Q: What chemical problem does this site on H0018, from bacteriophage VT1-Sakai, pose?

A: Its strands and loops mix small and branched hydrophobic side chains with polar groups. A binder has to cover the greasy parts while replacing the hydrogen bonds to water that it displaces. Every structure and binding effect discussed here is computed, not measured.

Q: The target sequence is: MPTINQVQLVAPIAMTGSDAQYYVAPALTAAKIGRAVFTNTDTSAHTLTMNITTNGTSAAANRLISARTLAPGESYVSPELAGQVIPAGSDLRGLSATSVTIAVSGITIV

The starting binder, a helical miniprotein, is: SLYEFIENVKLYSEDEIRKFIDQSLNFLESRKGELKSAQGEYYRSFFELHREAFEKIVERGDLSEETIRRAREYLEKVDEVLAEQ

Computed backbone of the complex, before any changes:
């Protein structure tokens, strides 16, 4: 019988400035995103690109947010990521500046 | 589900076992650093559940040598990671 846990899939952390993995669903465990928030803490605009991949590779075919501009100081609650499933063994990848904070909450289905 | 898998390891095909090994190794390598984070107990619980499954996998006599070798690789790695607390 599956167990559902509420969890920070990604605890708040600065992004890396290059494409990076922020979450990978455990084996035989799917995750569902509840809310994903991106905060640009800089005085300059930055873009945000987000993918959910099954193979660890960000590509147009698995992109959910493509170079969306985050205005200076903007906190963006992503409608694109809300409710998305990260299948077992799949990952959440993102590309944005080191001044952008990512935070993702949701559930795991174990 | 993971719990069902742990309870029924002997019922899964070698291809299913290999997929579990691949996913578990990737999870361990990607998330082992989380043991030091505020979510450390959450990640530790998954590493321990995976270890329990792998202890049963290495007991299967019907798996290829390569599959058993990879399962033992996981056990060595996860034990090292869990000991680092």
């Amino acid at each position: 019988m599956p167990t559902i846990n509420q969890v920070q899939l990604v605890a708040p952390i600065a992004m890396t400035g290059s494409d990076a993995q922020y979450y990978v669903a455990p084996a035989l465990t799917a995750a569902k995103i509840g809310r994903a928030v991106f905060t640009n803490t800089d005085t300059s605009a930055h873009t945000l690109t987000m993918n959910i991949t099954t193979n660890g590779t960000s590509a147009a075919a698995n992109r959910l947010i493509s170079a969306r501009t985050l205005a200076p100081g903007e906190s963006y609650v992503s409608p694109e990521l809300a409710g998305q499933v990260i299948p077992a063994g799949s990952d959440l990848r993102g590309l944005s500046a080191t001044s952008v904070t990512i935070a993702v909450s949701g559930i795991t289905i174990v | 589900s993971l719990y069902e898998f742990i309870e029924n390891v002997k019922l899964y095909s070698e291809d299913e076992i290999r997929k579990f090994i691949d996913q578990s190794l990737n999870f361990l390598e990607s998330r082992k650093g989380e043991l030091k984070s505020a979510q450390g107990e959450y990640y530790r619980s998954f590493f321990e559940l995976h270890r329990e499954a792998f202890e049963k996998i290495v007991e299967r006599g019907d798996l290829s040598e390569e599959t058993i070798r990879r399962a033992r690789e996981y056990l060595e790695k996860v034990d090292e990671v869990l000991a680092e607390q």

In the first trial, does the binder with F54M+E59Q retain, exceed or fall short of the starting design's predicted binding?

A: It far exceeds it and becomes the running best. Both positions lie in helix 3, and neither holds a lasting target contact before or after. Binder His50 newly meets target Ala27, so the pair may act indirectly, through how the helix sits.

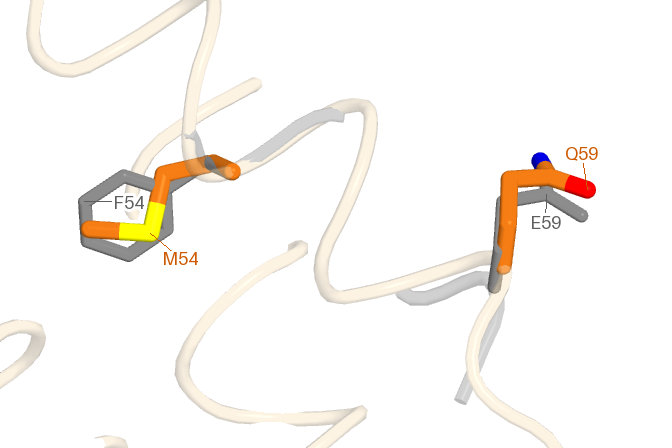
F54M+E59Q, with no target residue near enough to draw; close-ups show old side chains in gray, new ones in orange and target residues in blue. Throughout, dashed lines are the polar contacts of just the one model drawn; a bond that most other predictions lack is treated as absent in the text.

Q: How does S24A+Q85N change predicted binding?

A: It boosts binding, and both mutations are kept. Position 24 in helix 2 only grazes target Ala27 either way, and the terminal position 85 stays clear. Binder His50 gains a hydrogen bond to that Ala27's backbone. Alanine may steady the helix, though its share isn't isolated.

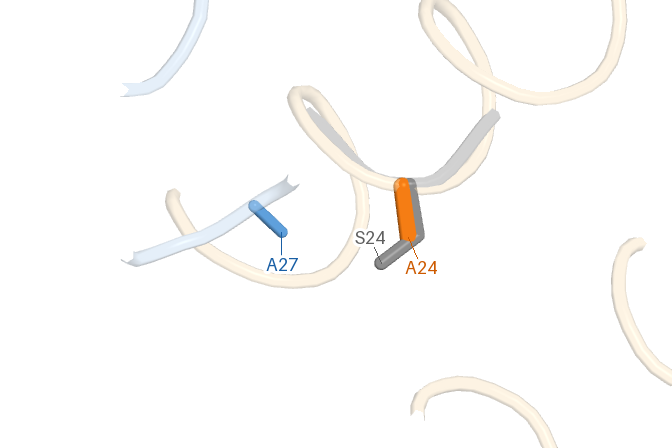
S24A beside target Ala27.

Q: Does F46L+E84Q give better predicted affinity than the running best has?

A: No, much poorer. Binder Phe46 in helix 3 spans target Pro26, Thr29 and Val110, whereas leucine reaches only the proline, and other contacts shuffle. Position 84 in helix 4 stays off the target, so the lost coverage is the likelier cause.

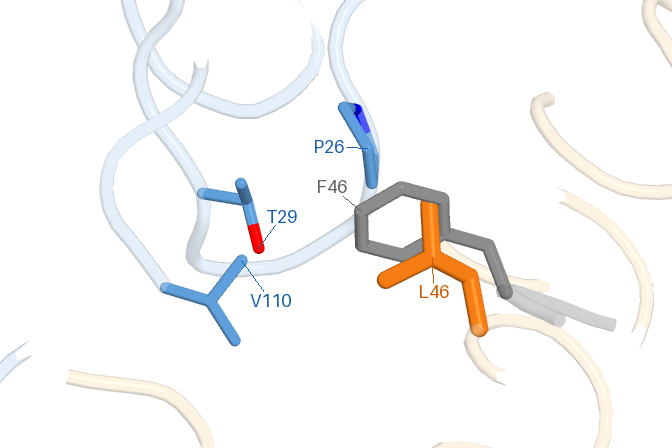
F46L with target Pro26, Thr29 and Val110.

Q: Suppose A24S+F46Y were present. Is a poorer binder predicted?

A: Yes, a far poorer one. Tyrosine keeps the phenylalanine's partners and adds a hydrogen bond to target Thr108, while the restored serine still brushes target Ala27. The contacts don't explain the drop; burying a hydroxyl or giving up alanine could each carry a cost.

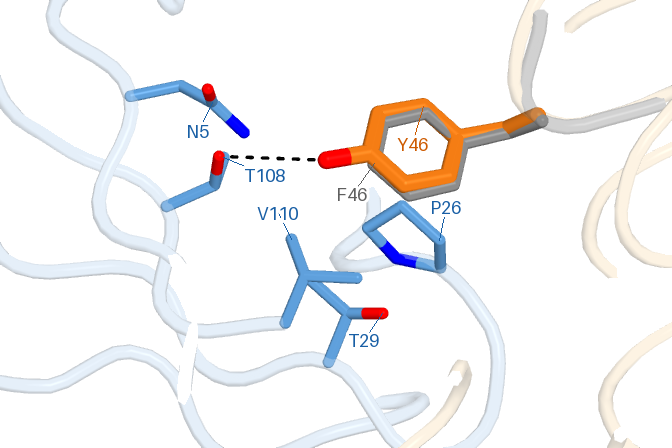
F46Y among target Pro26, Thr29, Thr108 and Val110.

Q: In what direction, if any, does F27I+Q39F move predicted binding?

A: Sharply downward, and the binder docks differently. Its Phe27 in helix 2 lies across target Val24, Ala25 and Pro26; isoleucine meets target Ala27 and Gly89 instead. The binder's loop residue Gln39 hydrogen-bonds to the backbone of target Gln8 and Ala11, which a phenylalanine side chain cannot do, and the new ring settles against target Ala20 and Gln21.

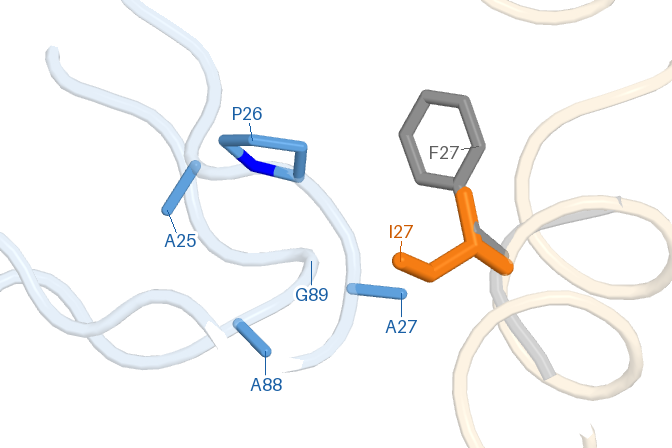
F27I near target Pro26, Ala27 and Gly89, with the old binder laid onto the new pose.

Q: Does F27W+H50F retain, exceed or fall short of the running best's predicted binding?

A: It falls far short. Tryptophan keeps target Val24 and Pro26 and bonds to the valine's backbone, but loses Ala25. Phenylalanine covers target Pro26 and Ala27 as histidine does, without the backbone hydrogen bond. Binder Gln23 also loses its bond to target Leu28, so bulkier rings may disturb the fit.

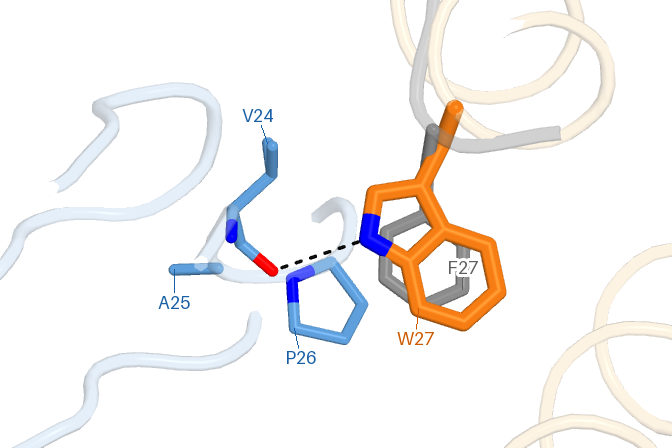
F27W against target Val24, Ala25 and Pro26.

Q: What does Y3F+F46M do to modelled binding?

A: It erodes it badly. In helix 1, Phe3 keeps target Val110 but loses the tyrosine's contact with target Thr3. Methionine reaches the same partners as Phe46, though a flexible chain may fit them less snugly. Binder Arg31 and Tyr42 also lose hydrogen bonds, to target Gln21 and Tyr23 respectively.

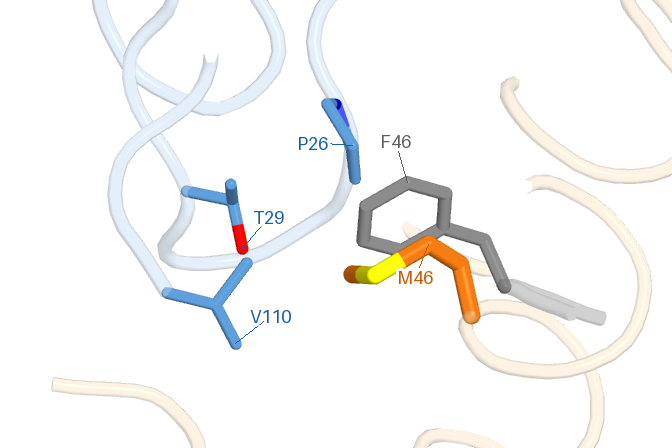
F46M with target Pro26, Thr29 and Val110.

Q: Is affinity expected to improve with F5Y+Y43I?

A: No, it is expected to be much poorer. Position 5 in helix 1 rests on target Leu28 with either ring, while isoleucine in helix 3 gives up Tyr43's glancing contact with target Leu9 and Tyr23. Binder Arg31 loses its hydrogen bonds to target Gln21 and Tyr22, suggesting a shift that either mutation could cause.

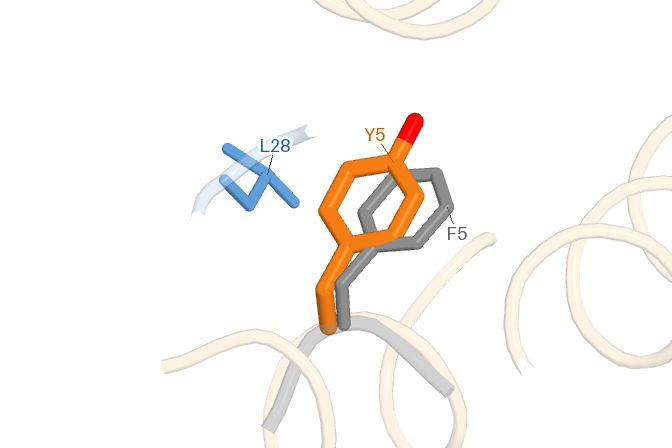
F5Y beside target Leu28.

Q: With F5Y+F27I, would the modelled binder be a poorer one?

A: Yes, far poorer, with no reliable placement on the target. The original rings cover target Leu28 and the stretch from Val24 to Pro26. Adding a hydroxyl to one and replacing the other with a branched chain plausibly spoils that hydrophobic fit.

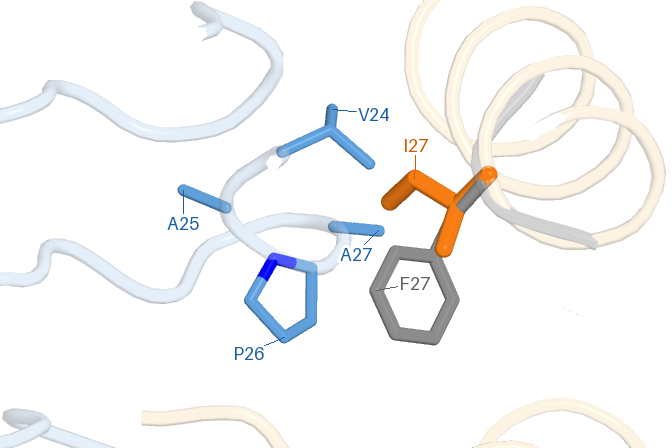
F27I by target Val24 through Ala27, with the variant laid onto the earlier pose.

Q: Which way, if any, does F5Q+Q23P move computed binding?

A: Steeply downward, and the docking becomes uncertain. Glutamine puts a polar group where Phe5 covers target Leu28. Binder Gln23 lies against target Ala27, Ala88 and Gly89 and bonds to the Leu28 backbone; proline cannot donate that bond and may kink helix 2.

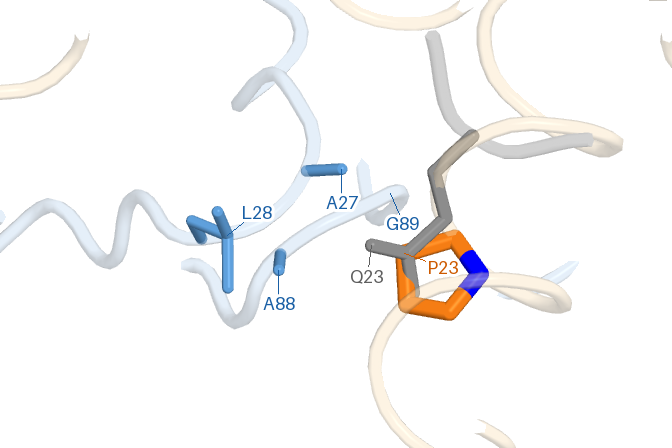
Q23P near target Ala27, Leu28, Ala88 and Gly89.

Q: Does S30A+F46L match, exceed or fall short of the running best in predicted binding?

A: It falls short. Position 30 in helix 2 skims target Gln21 and Val24 as either residue. Leucine holds target Pro26 and Val110 this time but again misses Thr29. Losses with different companion mutations strengthen the case that leucine covers too little here.

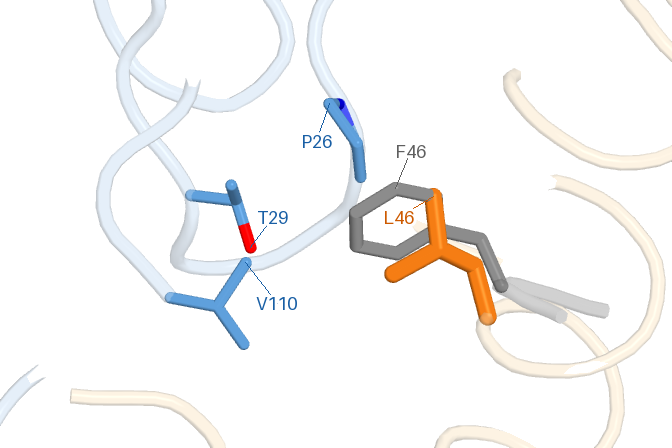
F46L with target Pro26, Thr29 and Val110.

Q: How does F27Q+S30D affect predicted binding?

A: It erodes it severely, leaving no dependable docking. Glutamine replaces the ring over target Val24 through Pro26, and aspartate brings a charge where serine skims that valine. Both are probably costly to strip of water against a hydrophobic patch.

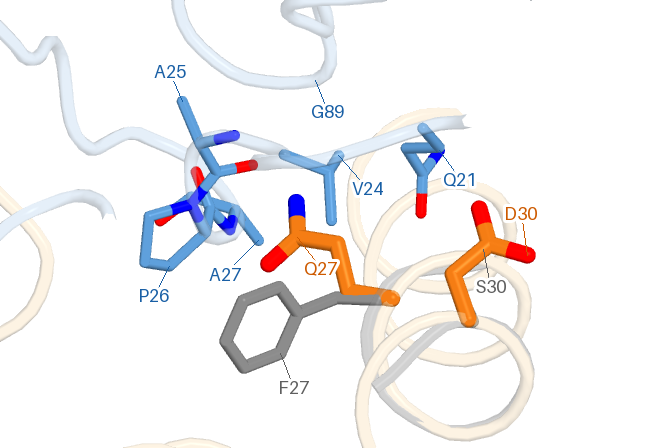
F27Q+S30D near target Gln21, Val24, Ala25 and Pro26, with the variant laid onto the earlier pose.

Q: Does Y3V+R31D give better computed affinity?

A: No, far poorer, and the binder's position is unresolved. Valine has less reach than the tyrosine touching target Thr3 and Val110. Binder Arg31 in helix 2 lies along target Val24 and bonds to target Gln21 and the Tyr22 backbone, a job for which short, negative aspartate seems ill suited.

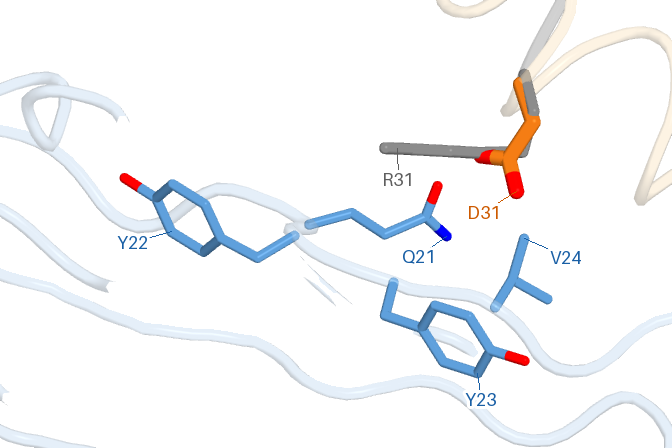
R31D near target Gln21 through Val24, with the variant laid onto the earlier pose.

Q: Suppose the binder carried N26L+Y42I. Would it be predicted to bind more poorly?

A: No, about as well as before, and the pair isn't adopted. Binder Tyr42 in helix 3 touches target Val7, Tyr23 and Thr108 and hydrogen-bonds to that tyrosine; isoleucine loses all this. Leucine in helix 2 sits against target Gly89, which asparagine only grazes. Either Tyr42 contributes little or the leucine compensates.

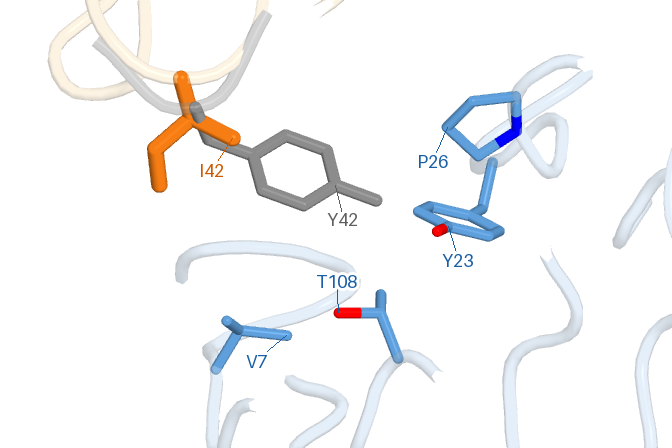
Y42I near target Val7, Tyr23 and Thr108.

Q: In what direction, if any, does L25V+D79N move predicted binding?

A: Upward, making this the running best. Neither position, in helices 2 and 4, engages the target before or after, so contacts offer no explanation. A smaller side chain and one less negative charge may act through the binder's own fold.

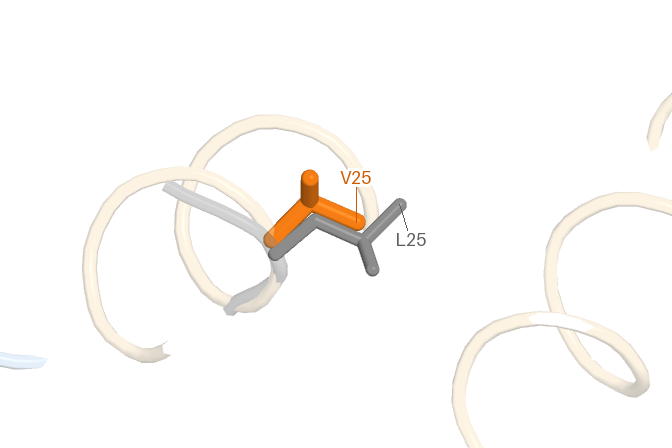
L25V, with no target residue near enough to draw.

Q: Does A24E+F46Y retain, exceed or fall short of that design's predicted binding?

A: It falls far short, with no trustworthy docking. Glutamate adds bulk and charge where alanine grazes target Ala27, and tyrosine adds a hydroxyl to the ring covering target Pro26, Thr29 and Val110. Both tyrosine trials also change position 24, so the blame can't be divided.

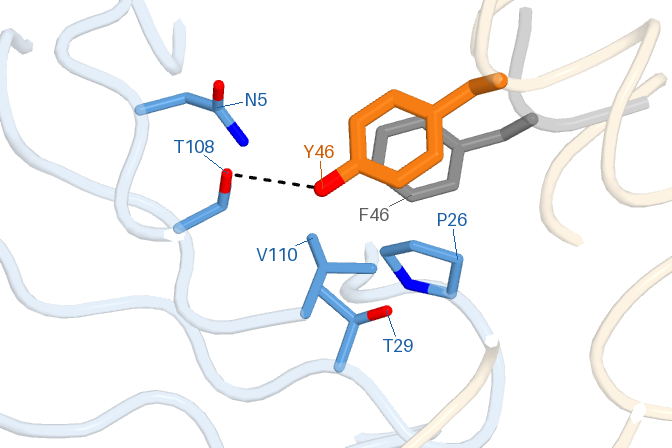
F46Y among target Pro26, Thr29, Thr108 and Val110.

Q: What does Q39H+H50M do to predicted binding?

A: It erodes it heavily, and no convincing complex forms. Histidine may not reproduce Gln39's bonds to the backbone of target Gln8 and Ala11. Methionine offers no equivalent of His50's bond to the backbone of target Ala27.

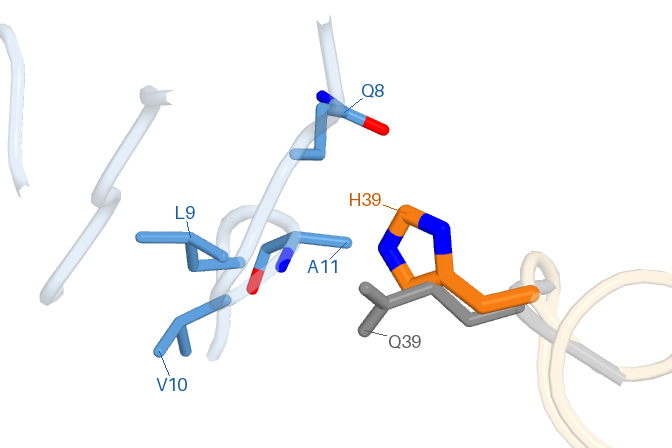
Q39H near target Gln8 through Ala11, with the variant laid onto the earlier pose.

Q: Which design comes out best overall?

A: The one carrying F54M+E59Q, S24A+Q85N and L25V+D79N. It has a confidently modelled interface and far better predicted binding than the start. Its sequence is: SLYEFIENVKLYSEDEIRKFIDQAVNFLESRKGELKSAQGEYYRSFFELHREAMEKIVQRGDLSEETIRRAREYLEKVNEVLAEN

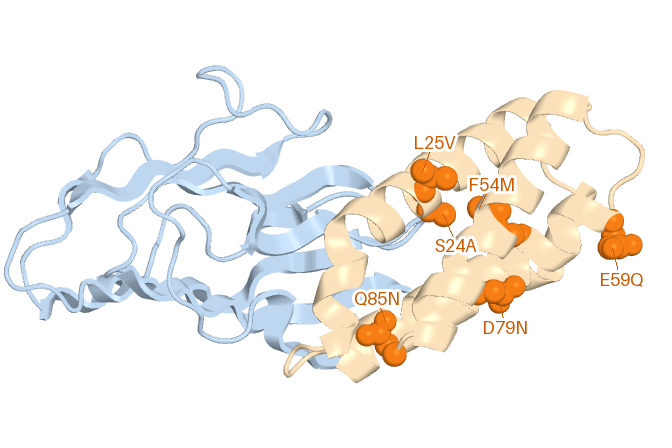
The final complex, with the target pale blue, the binder pale orange and side chains that differ from the start as orange spheres.

Q: What does this target want from a binder?

A: The predictions favor hydrophobic cover from target Val24 to Thr29 and over Val110. On the binder, that means phenylalanine at 27 and 46 over target Pro26, with Leu2, Phe5 and Phe20 around target Leu28 and Tyr3 by target Val110; Leu2 and Phe20 are never varied. They also favor side chains that hydrogen-bond to the target's backbone: the binder's Gln23, Arg31, Gln39 and His50. Its Tyr42 looks more negotiable.

Mutations come in pairs, so individual roles remain inferences. Still, the predictions argue against replacing the interface phenylalanines, even with other rings, removing those backbone bonds, or putting acidic residues or proline on the binding face of helix 2. Every predicted gain comes from modest changes at positions that touch the target faintly or not at all.